A binder at this site on the RusA family crossover junction endodeoxyribonuclease of Clostridioides mangenotii faces mixed chemistry: aromatic and aliphatic side chains on a helix and a strand, bordered by charged groups that are costly to bury without partners.

Target sequence: MLKVEFTIPGECVSKDRPRFDNGHARTTGKTRYFEQSIKYLYGKRHYFEGLIKVSIHIYSKKPKKPSYLRPTKKDIDNMVKAVLDGLNGKAFKDDRYICELHASKHYAEEARTVVVIEDL

Starting nanobody: EVQLLESGGGLVQPGGSLRLSCAASGFPFSVFAMSWVRQAPGKGPEWVSGIFFDGRETYYADSVQGRFTISRDNSKNTLYLQMNSLRAEDTAVYYCARQGLPPPSDDLFKGNYDSRGQGTLVTVSS

Computed backbone of the complex, before any changes:
């Protein structure tokens, strides 16, 4: 039974584009680069071959005047999708083998995404 | 060890052209987005152009749009900048810069560089 804890530095991206007034195509390139970054950063870590549990804890830098105790600007499901797409084929064969998925988003002094993958 | 080696700079007359090259080694070039950044004498750094890791999207500062073309050849680990219709205000040291991983949250190409070369001087003078 293996457990891998893996930290992606920096701000997490959202796979889907939320409603923005600016409409720029940069989101597509940014998402592809984020996913490529995850594959590179995961590196030589364990490749999971069976049923797994994945936990994803996302930390964003606090804005100067936050409206809430936790981040609300990006939908957590779209952020999770971006992370899992980066890990797919690198940390595990296919995300269909994820039987438990936990996610949270928080403010922190240092932006990062903590991923825990473990055998079931 | 990351190495970025710029070349192709020189003296050119206004209206002329130059092609800059940047040879990359010590890292998987095709993983990283890349930029050209320039610094004119007595001024701060100015972002010129950027290109995503797969070469599919390119971006340019307003000052060079339509005159400069960024490209990359991932099989040769080389970044390029084709500079046409050069002007005196293009005189600067040009740096090849590697974008950090992961990308910044807002503007990918605004200053999140984790490595750059020593630069190549471009002088545009009549």
């Amino acid at each position: 039974m293996l457990k891998v804890e893996f930290t992606i530095p920096g701000e997490c991206v959202s796979k889907d584009r939320p409603r923005f007034d600016n409409g720029h195509a940069r989101t597509t390139g940014k998402t592809r680069y984020f996913e490529q970054s995850i594959k590179y950063l995961y590196g030589k870590r364990h490749y999971f071959e069976g049923l797994i549990k994945v936990s994803i804890h996302i930390y964003s830098k606090k804005p100067k005047k936050p409206s809430y105790l936790r981040p609300t600007k990006k939908d957590i499901d779209n952020m999770v999708k971006a992370v899992l797409d980066g890990l797919n084929g690198k940390a595990f064969k296919d995300d269909r083998y994820i039987c438990e998925l936990h996610a949270s988003k928080h403010y922190a002094e240092e932006a990062r995404t903590v991923v825990v993958i473990e055998d079931l | 060890e990351v190495q970025l080696l710029e070349s192709g700079g020189g003296l050119v007359q206004p209206g002329g052209s130059l092609r800059l090259s940047c040879a990359a080694s010590g890292f998987p070039f095709s993983v990283f987005a890349m930029s050209w950044v320039r610094q004119a004498p007595g001024k701060g750094p100015e972002w010129v152009s950027g290109i995503f890791f797969d070469g599919r999207e390119t971006y340019y500062a307003d000052s060079v749009q339509g005159r400069f073309t960024i490209s990359r050849d991932n099989s040769k680990n080389t970044l390029y900048l084709q500079m046409n219709s050069l002007r005196a205000e293009d005189t600067a040291v040009y740096y090849c810069a590697r974008q950090g991983l992961p990308p910044p949250s807002d503007d990918l190409f605004k200053g999140n560089y984790d490595s750059r070369g020593q630069g190549t001087l471009v002088t545009v003078s009549s």

Nothing here is measured: the structures are predictions, and each outcome reflects how a model rates that mutant's interface. Numbering runs sequentially along each chain and follows no antibody scheme.

At the start, the binder's CDR1 loop lies against target Y33 and Y40, CDR2 meets target G29, R32, Y33 and Q36, and CDR3 reaches from the helix to target P9 and E11. Each mutant is made from the best design so far.

## F52K, Y59G and P103G

Binder F52 and P103 both rest on target Y33, F52 also meets target G29, and binder Y59 grazes target A25 and R26. What happens with F52K, Y59G and P103G?

Computed binding drops sharply, and the starting design stays. The mutant cannot be placed reliably. Losing nonpolar cover around target Y33 is a plausible cause, but no single mutation can be blamed.

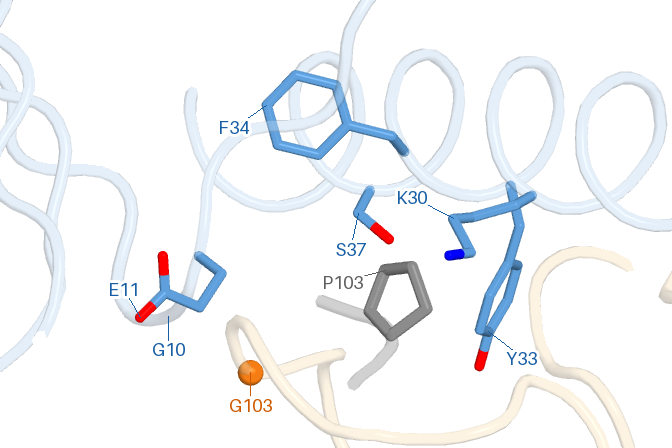
P103G, laid onto the earlier pose near target K30, Y33 and F34, with the old side chain gray, the new orange and target residues blue. Each close-up shows one of several predicted models, with close polar atoms joined by dashes; only those that persist from model to model count as bonds in the text.

## V31W and S105Y

Binder V31 touches target Y40, while binder S105 meets target E11 and makes a backbone hydrogen bond to target K30. How do the aromatic replacements V31W and S105Y fare?

The mutant ranks worse. Its pose is uncertain, so the contacts offer no explanation.

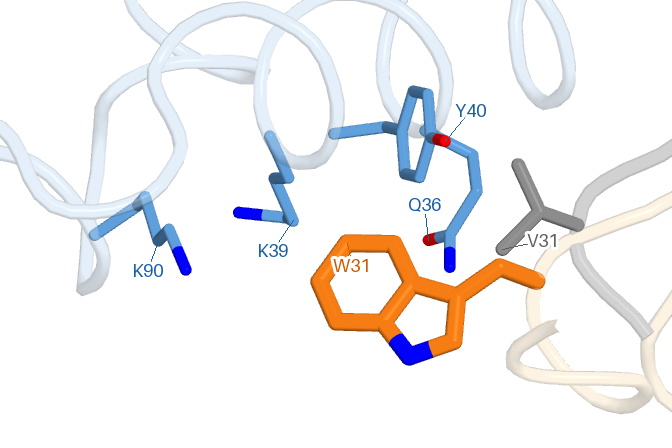
V31W beside target Q36, K39 and Y40.

## P102F and P103V

In CDR3, binder P102 sits against target P9, and binder P103 against target Y33. What follows from P102F and P103V?

The modelled interaction gets much stronger, and both mutations are carried forward. Binder F102 nestles among target I8, P9, F34, S37, I38 and L41, while V103 finds no lasting partner. The ring probably fills a largely hydrophobic pocket between strand and helix, although this pair does not isolate its effect.

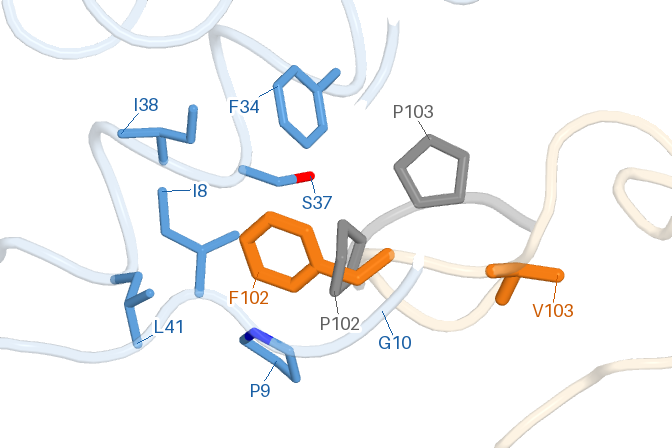
P102F and P103V with target I8, P9, F34, I38 and L41.

## F53Q

Binder F53, in CDR2, lies against target R32, Y33 and Q36. What does the polar substitution F53Q do?

Computed binding falls steeply, and no dependable pose emerges. A flexible amide presumably cannot replace the broad, flat face that phenylalanine offers the helix.

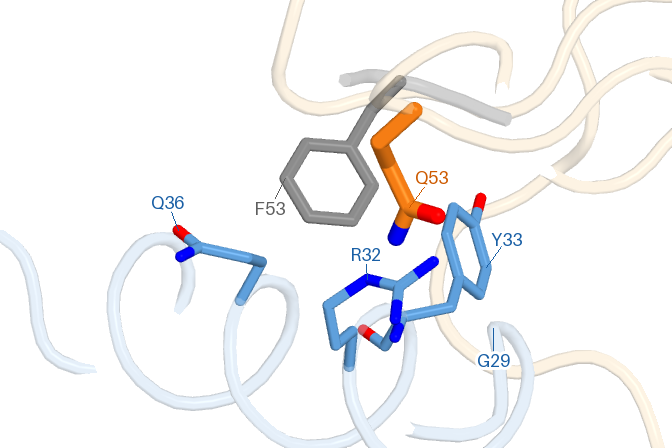
F53Q near target R32, Y33 and Q36.

## F102V

Binder F102 spans the pocket from target I8 to L41. How does the smaller hydrophobic side chain of F102V compare?

It ranks worse. Valine reaches only target P9 and G10, losing the helix contacts, which suggests that the ring's reach matters.

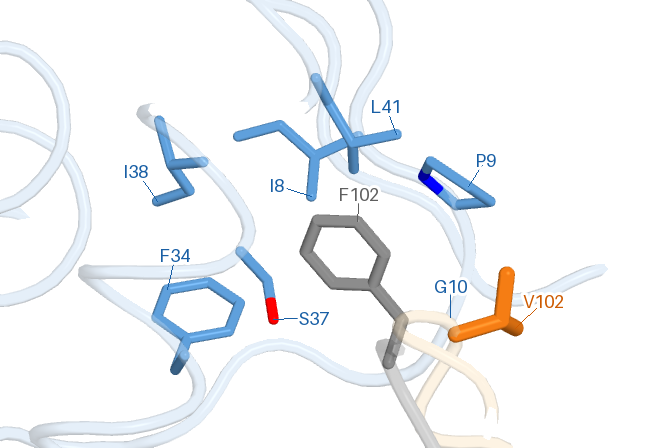
F102V among target P9, G10, F34 and L41.

## V103F

Binder V103 has no consistent contact with the target. Does V103F make a difference?

Computed binding goes up, making this the best design so far. Binder F103 leans on target Y33, and its backbone hydrogen bonds to that of target E11. Binder L101 gains a backbone hydrogen bond to target S37, and binder D106 a salt bridge to target K74. The ring may seat the whole loop more favorably.

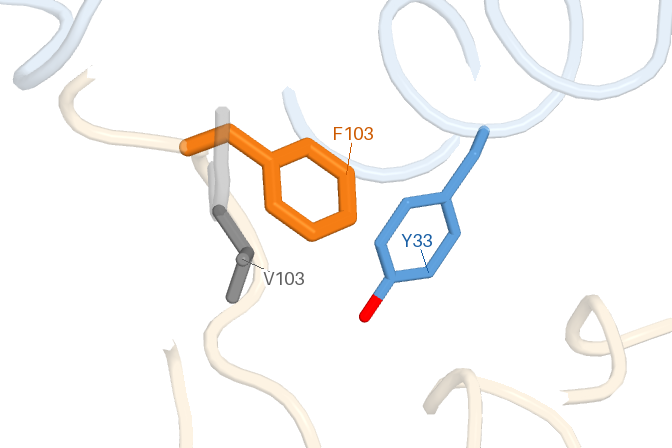
V103F beside target Y33.

## R56A, F102Y and D106E

Binder R56 touches the similarly charged target R32, binder F102 occupies the pocket, and binder D106 pairs with target K73 and K74 near E11. What comes of R56A, F102Y and D106E?

The modelled interaction becomes far weaker. The pose shifts, with Y102 now against target K30, Y33 and F34; A56 scarcely reaches target R32, and E106 holds no salt bridge. The pocket may resist a buried hydroxyl, but the other mutations could also be responsible.

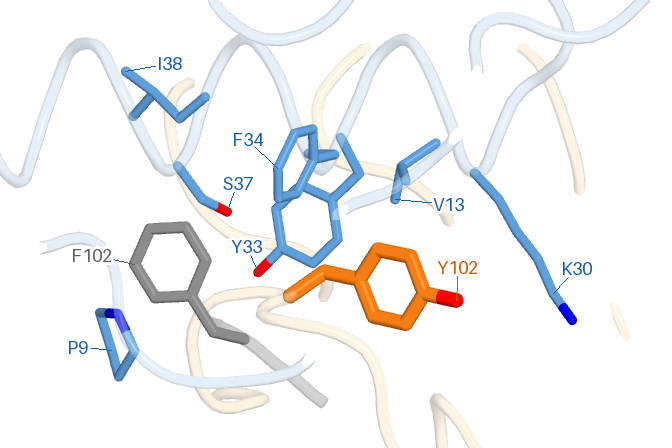
F102Y with target K30, Y33, F34 and S37.

## P28T, R56G and L108F

Binder P28, R56 and L108 contact target Y40, R32 and K30, respectively. Where do P28T, R56G and L108F leave the design?

Computed binding goes down. F108 meets target R26 as well as K30, but T28 and G56 only brush their former partners. The added contact apparently fails to offset those losses.

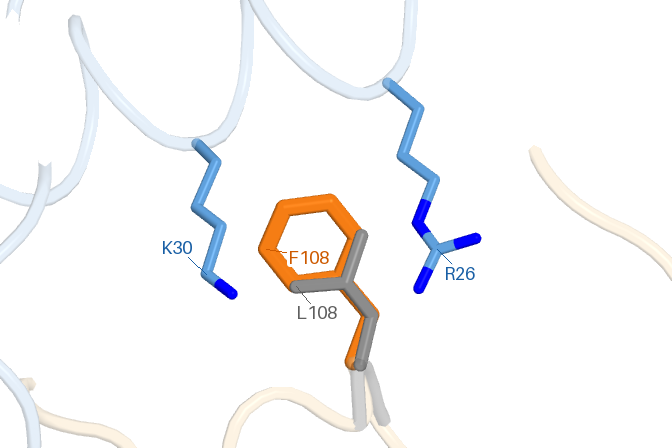
L108F beside target R26 and K30.

## P104A

Binder P104 only skims target G10, E11, K61 and A111. What is the effect of removing its ring through P104A?

The ranking is essentially unchanged, and the mutation is not kept. Alanine still skims target G10 and E11, so the ring seems to contribute little.

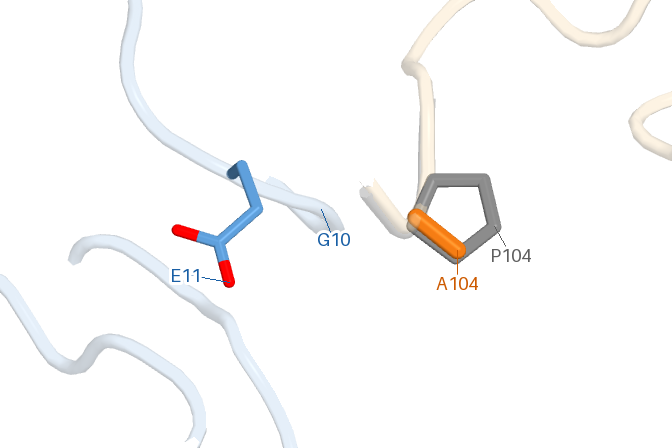
P104A near target G10 and E11.

## E57D and F102P

Binder E57 hydrogen bonds to the backbone of target G29, and binder F102 fills the pocket. What if E57D accompanies F102P, a return to proline?

This mutant ranks far worse. D57 forms a salt bridge with target R32, but P102 retains only target I8, P9 and F34. The backbone hydrogen bonds from binder L101 and F103 to target S37 and E11 vanish, pointing to CDR3 as the likelier cause.

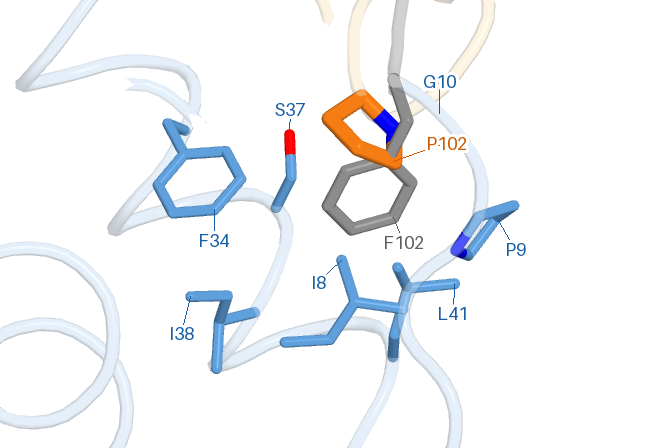
F102P among target I8, P9, F34 and L41.

## P104W

Binder P104 makes only glancing contact around target G10 and E11. What does the much larger side chain of P104W bring?

The modelled interaction weakens. Tryptophan reaches target V13, K30 and F34, but binder F102 loses target F34, and binder D106 loses its bridge to target K74. The new ring appears to compete with existing contacts.

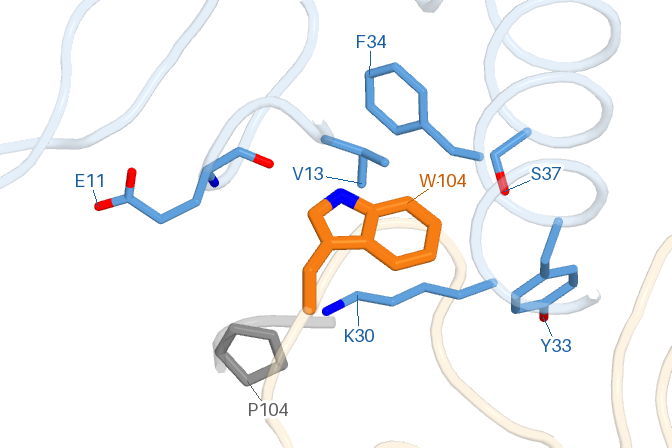
P104W near target V13, K30 and F34, with the old binder laid onto the new pose.

## E57Q and F103N

Binder E57 bonds to the backbone of target G29, while binder F103 engages target Y33 and E11. How do the amides of E57Q and F103N perform?

Computed binding goes down a long way. Both new residues make only faint contact, the hydrogen bonds at these positions are gone, and binder F52 loses target K30 and Y33. Removing the charge, the ring or both may loosen the interface.

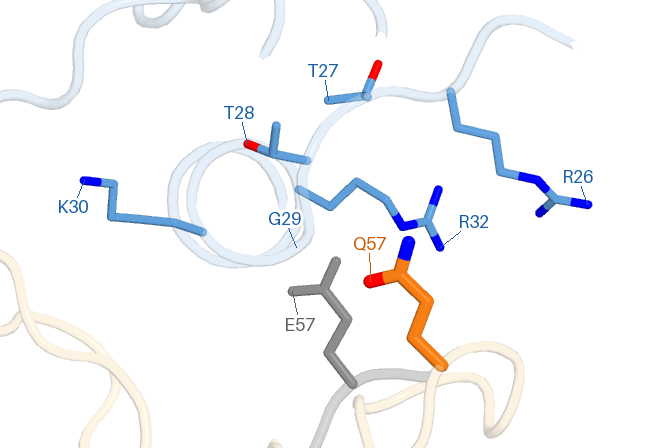
E57Q near target G29, K30 and R32.

## F102P and P104A

Binder F102 sits in the pocket, with binder P104 at the fringe by target G10 and E11. How does F102P combined with P104A rank?

Far worse. Proline misses target I38 and L41, and the backbone hydrogen bonds to target S37 and E11 again disappear. Since P104A alone is about neutral, F102P is the probable cause.

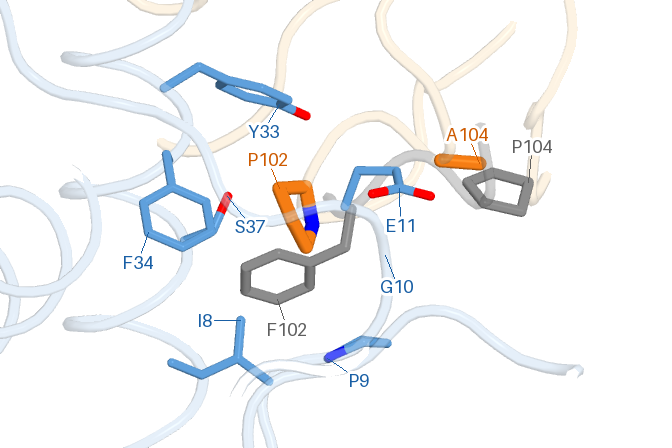
F102P and P104A with target I8, P9, E11 and F34.

## F102L

The ring of binder F102 touches target I8, P9, F34, S37, I38 and L41. Can F102L do the same job?

The modelled interaction gets much weaker. Leucine keeps all those neighbors except I38 and makes a backbone hydrogen bond to target S37, yet binder L101 and F103 lose their backbone bonds. Hydrophobicity alone seems insufficient; the ring's shape may position the surrounding loop.

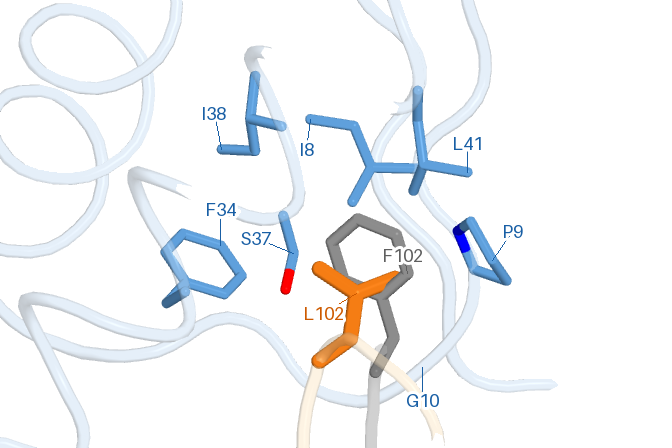
F102L among target I8, F34, S37, I38 and L41.

## E57D, G100P and P104A

Binder E57 bonds to target G29, the backbone of binder G100 bonds to target Y33, and binder P104 grazes the target's loops. What results from E57D, G100P and P104A?

Computed binding rises, and all three are kept. D57 touches target G29 and forms a salt bridge with target R32, P100 preserves the backbone bond, and A104 remains peripheral. Proline may stiffen CDR3 in a useful shape, and the charge pair may help, but neither mutation is tested alone.

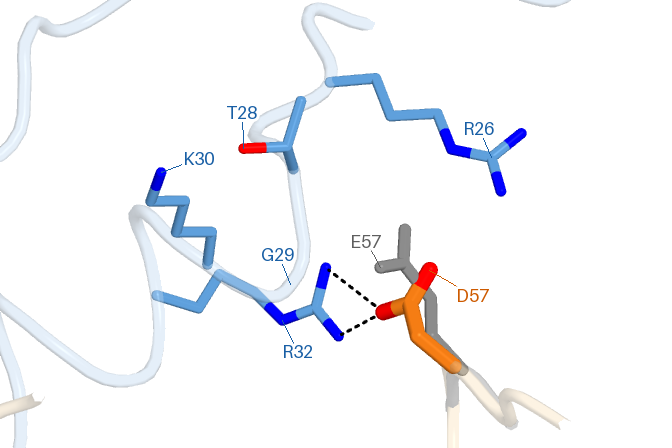
E57D beside target G29, K30 and R32.

## What the predictions favor

The best design overall carries E57D, G100P, P102F, P103F and P104A, and ranks far better than the start.

Final sequence: EVQLLESGGGLVQPGGSLRLSCAASGFPFSVFAMSWVRQAPGKGPEWVSGIFFDGRDTYYADSVQGRFTISRDNSKNTLYLQMNSLRAEDTAVYYCARQPLFFASDDLFKGNYDSRGQGTLVTVSS

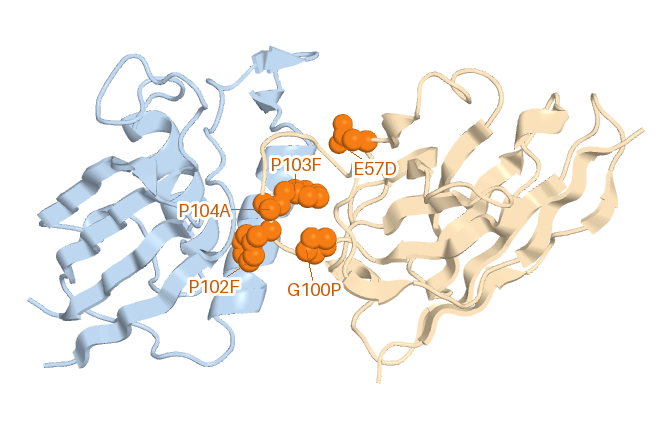
The final complex, with the target pale blue, the binder pale orange and side chains that differ from the start as orange spheres.

The predictions favor phenylalanine at binder position 102, in the pocket between strand and helix, at 103, against target Y33, and at 53, across target R32, Y33 and Q36. Single mutations support each choice. Binder F52 and L101 add nonpolar cover on target Y33, binder P28 and V31 cover target Y40, and CDR3 makes backbone hydrogen bonds to target E11, Y33 and S37.

With less certainty, they favor proline at binder position 100 and aspartates at 57 and 106, which face target R32 and the target lysines K30, K73 and K74, respectively. Binder position 104 does best kept small. The predictions disfavor tryptophan there, valine, leucine or proline at 102, and glutamine at 53. Polar replacements at binder positions 52, 102 and 103 also call for caution, though they appear only alongside other mutations.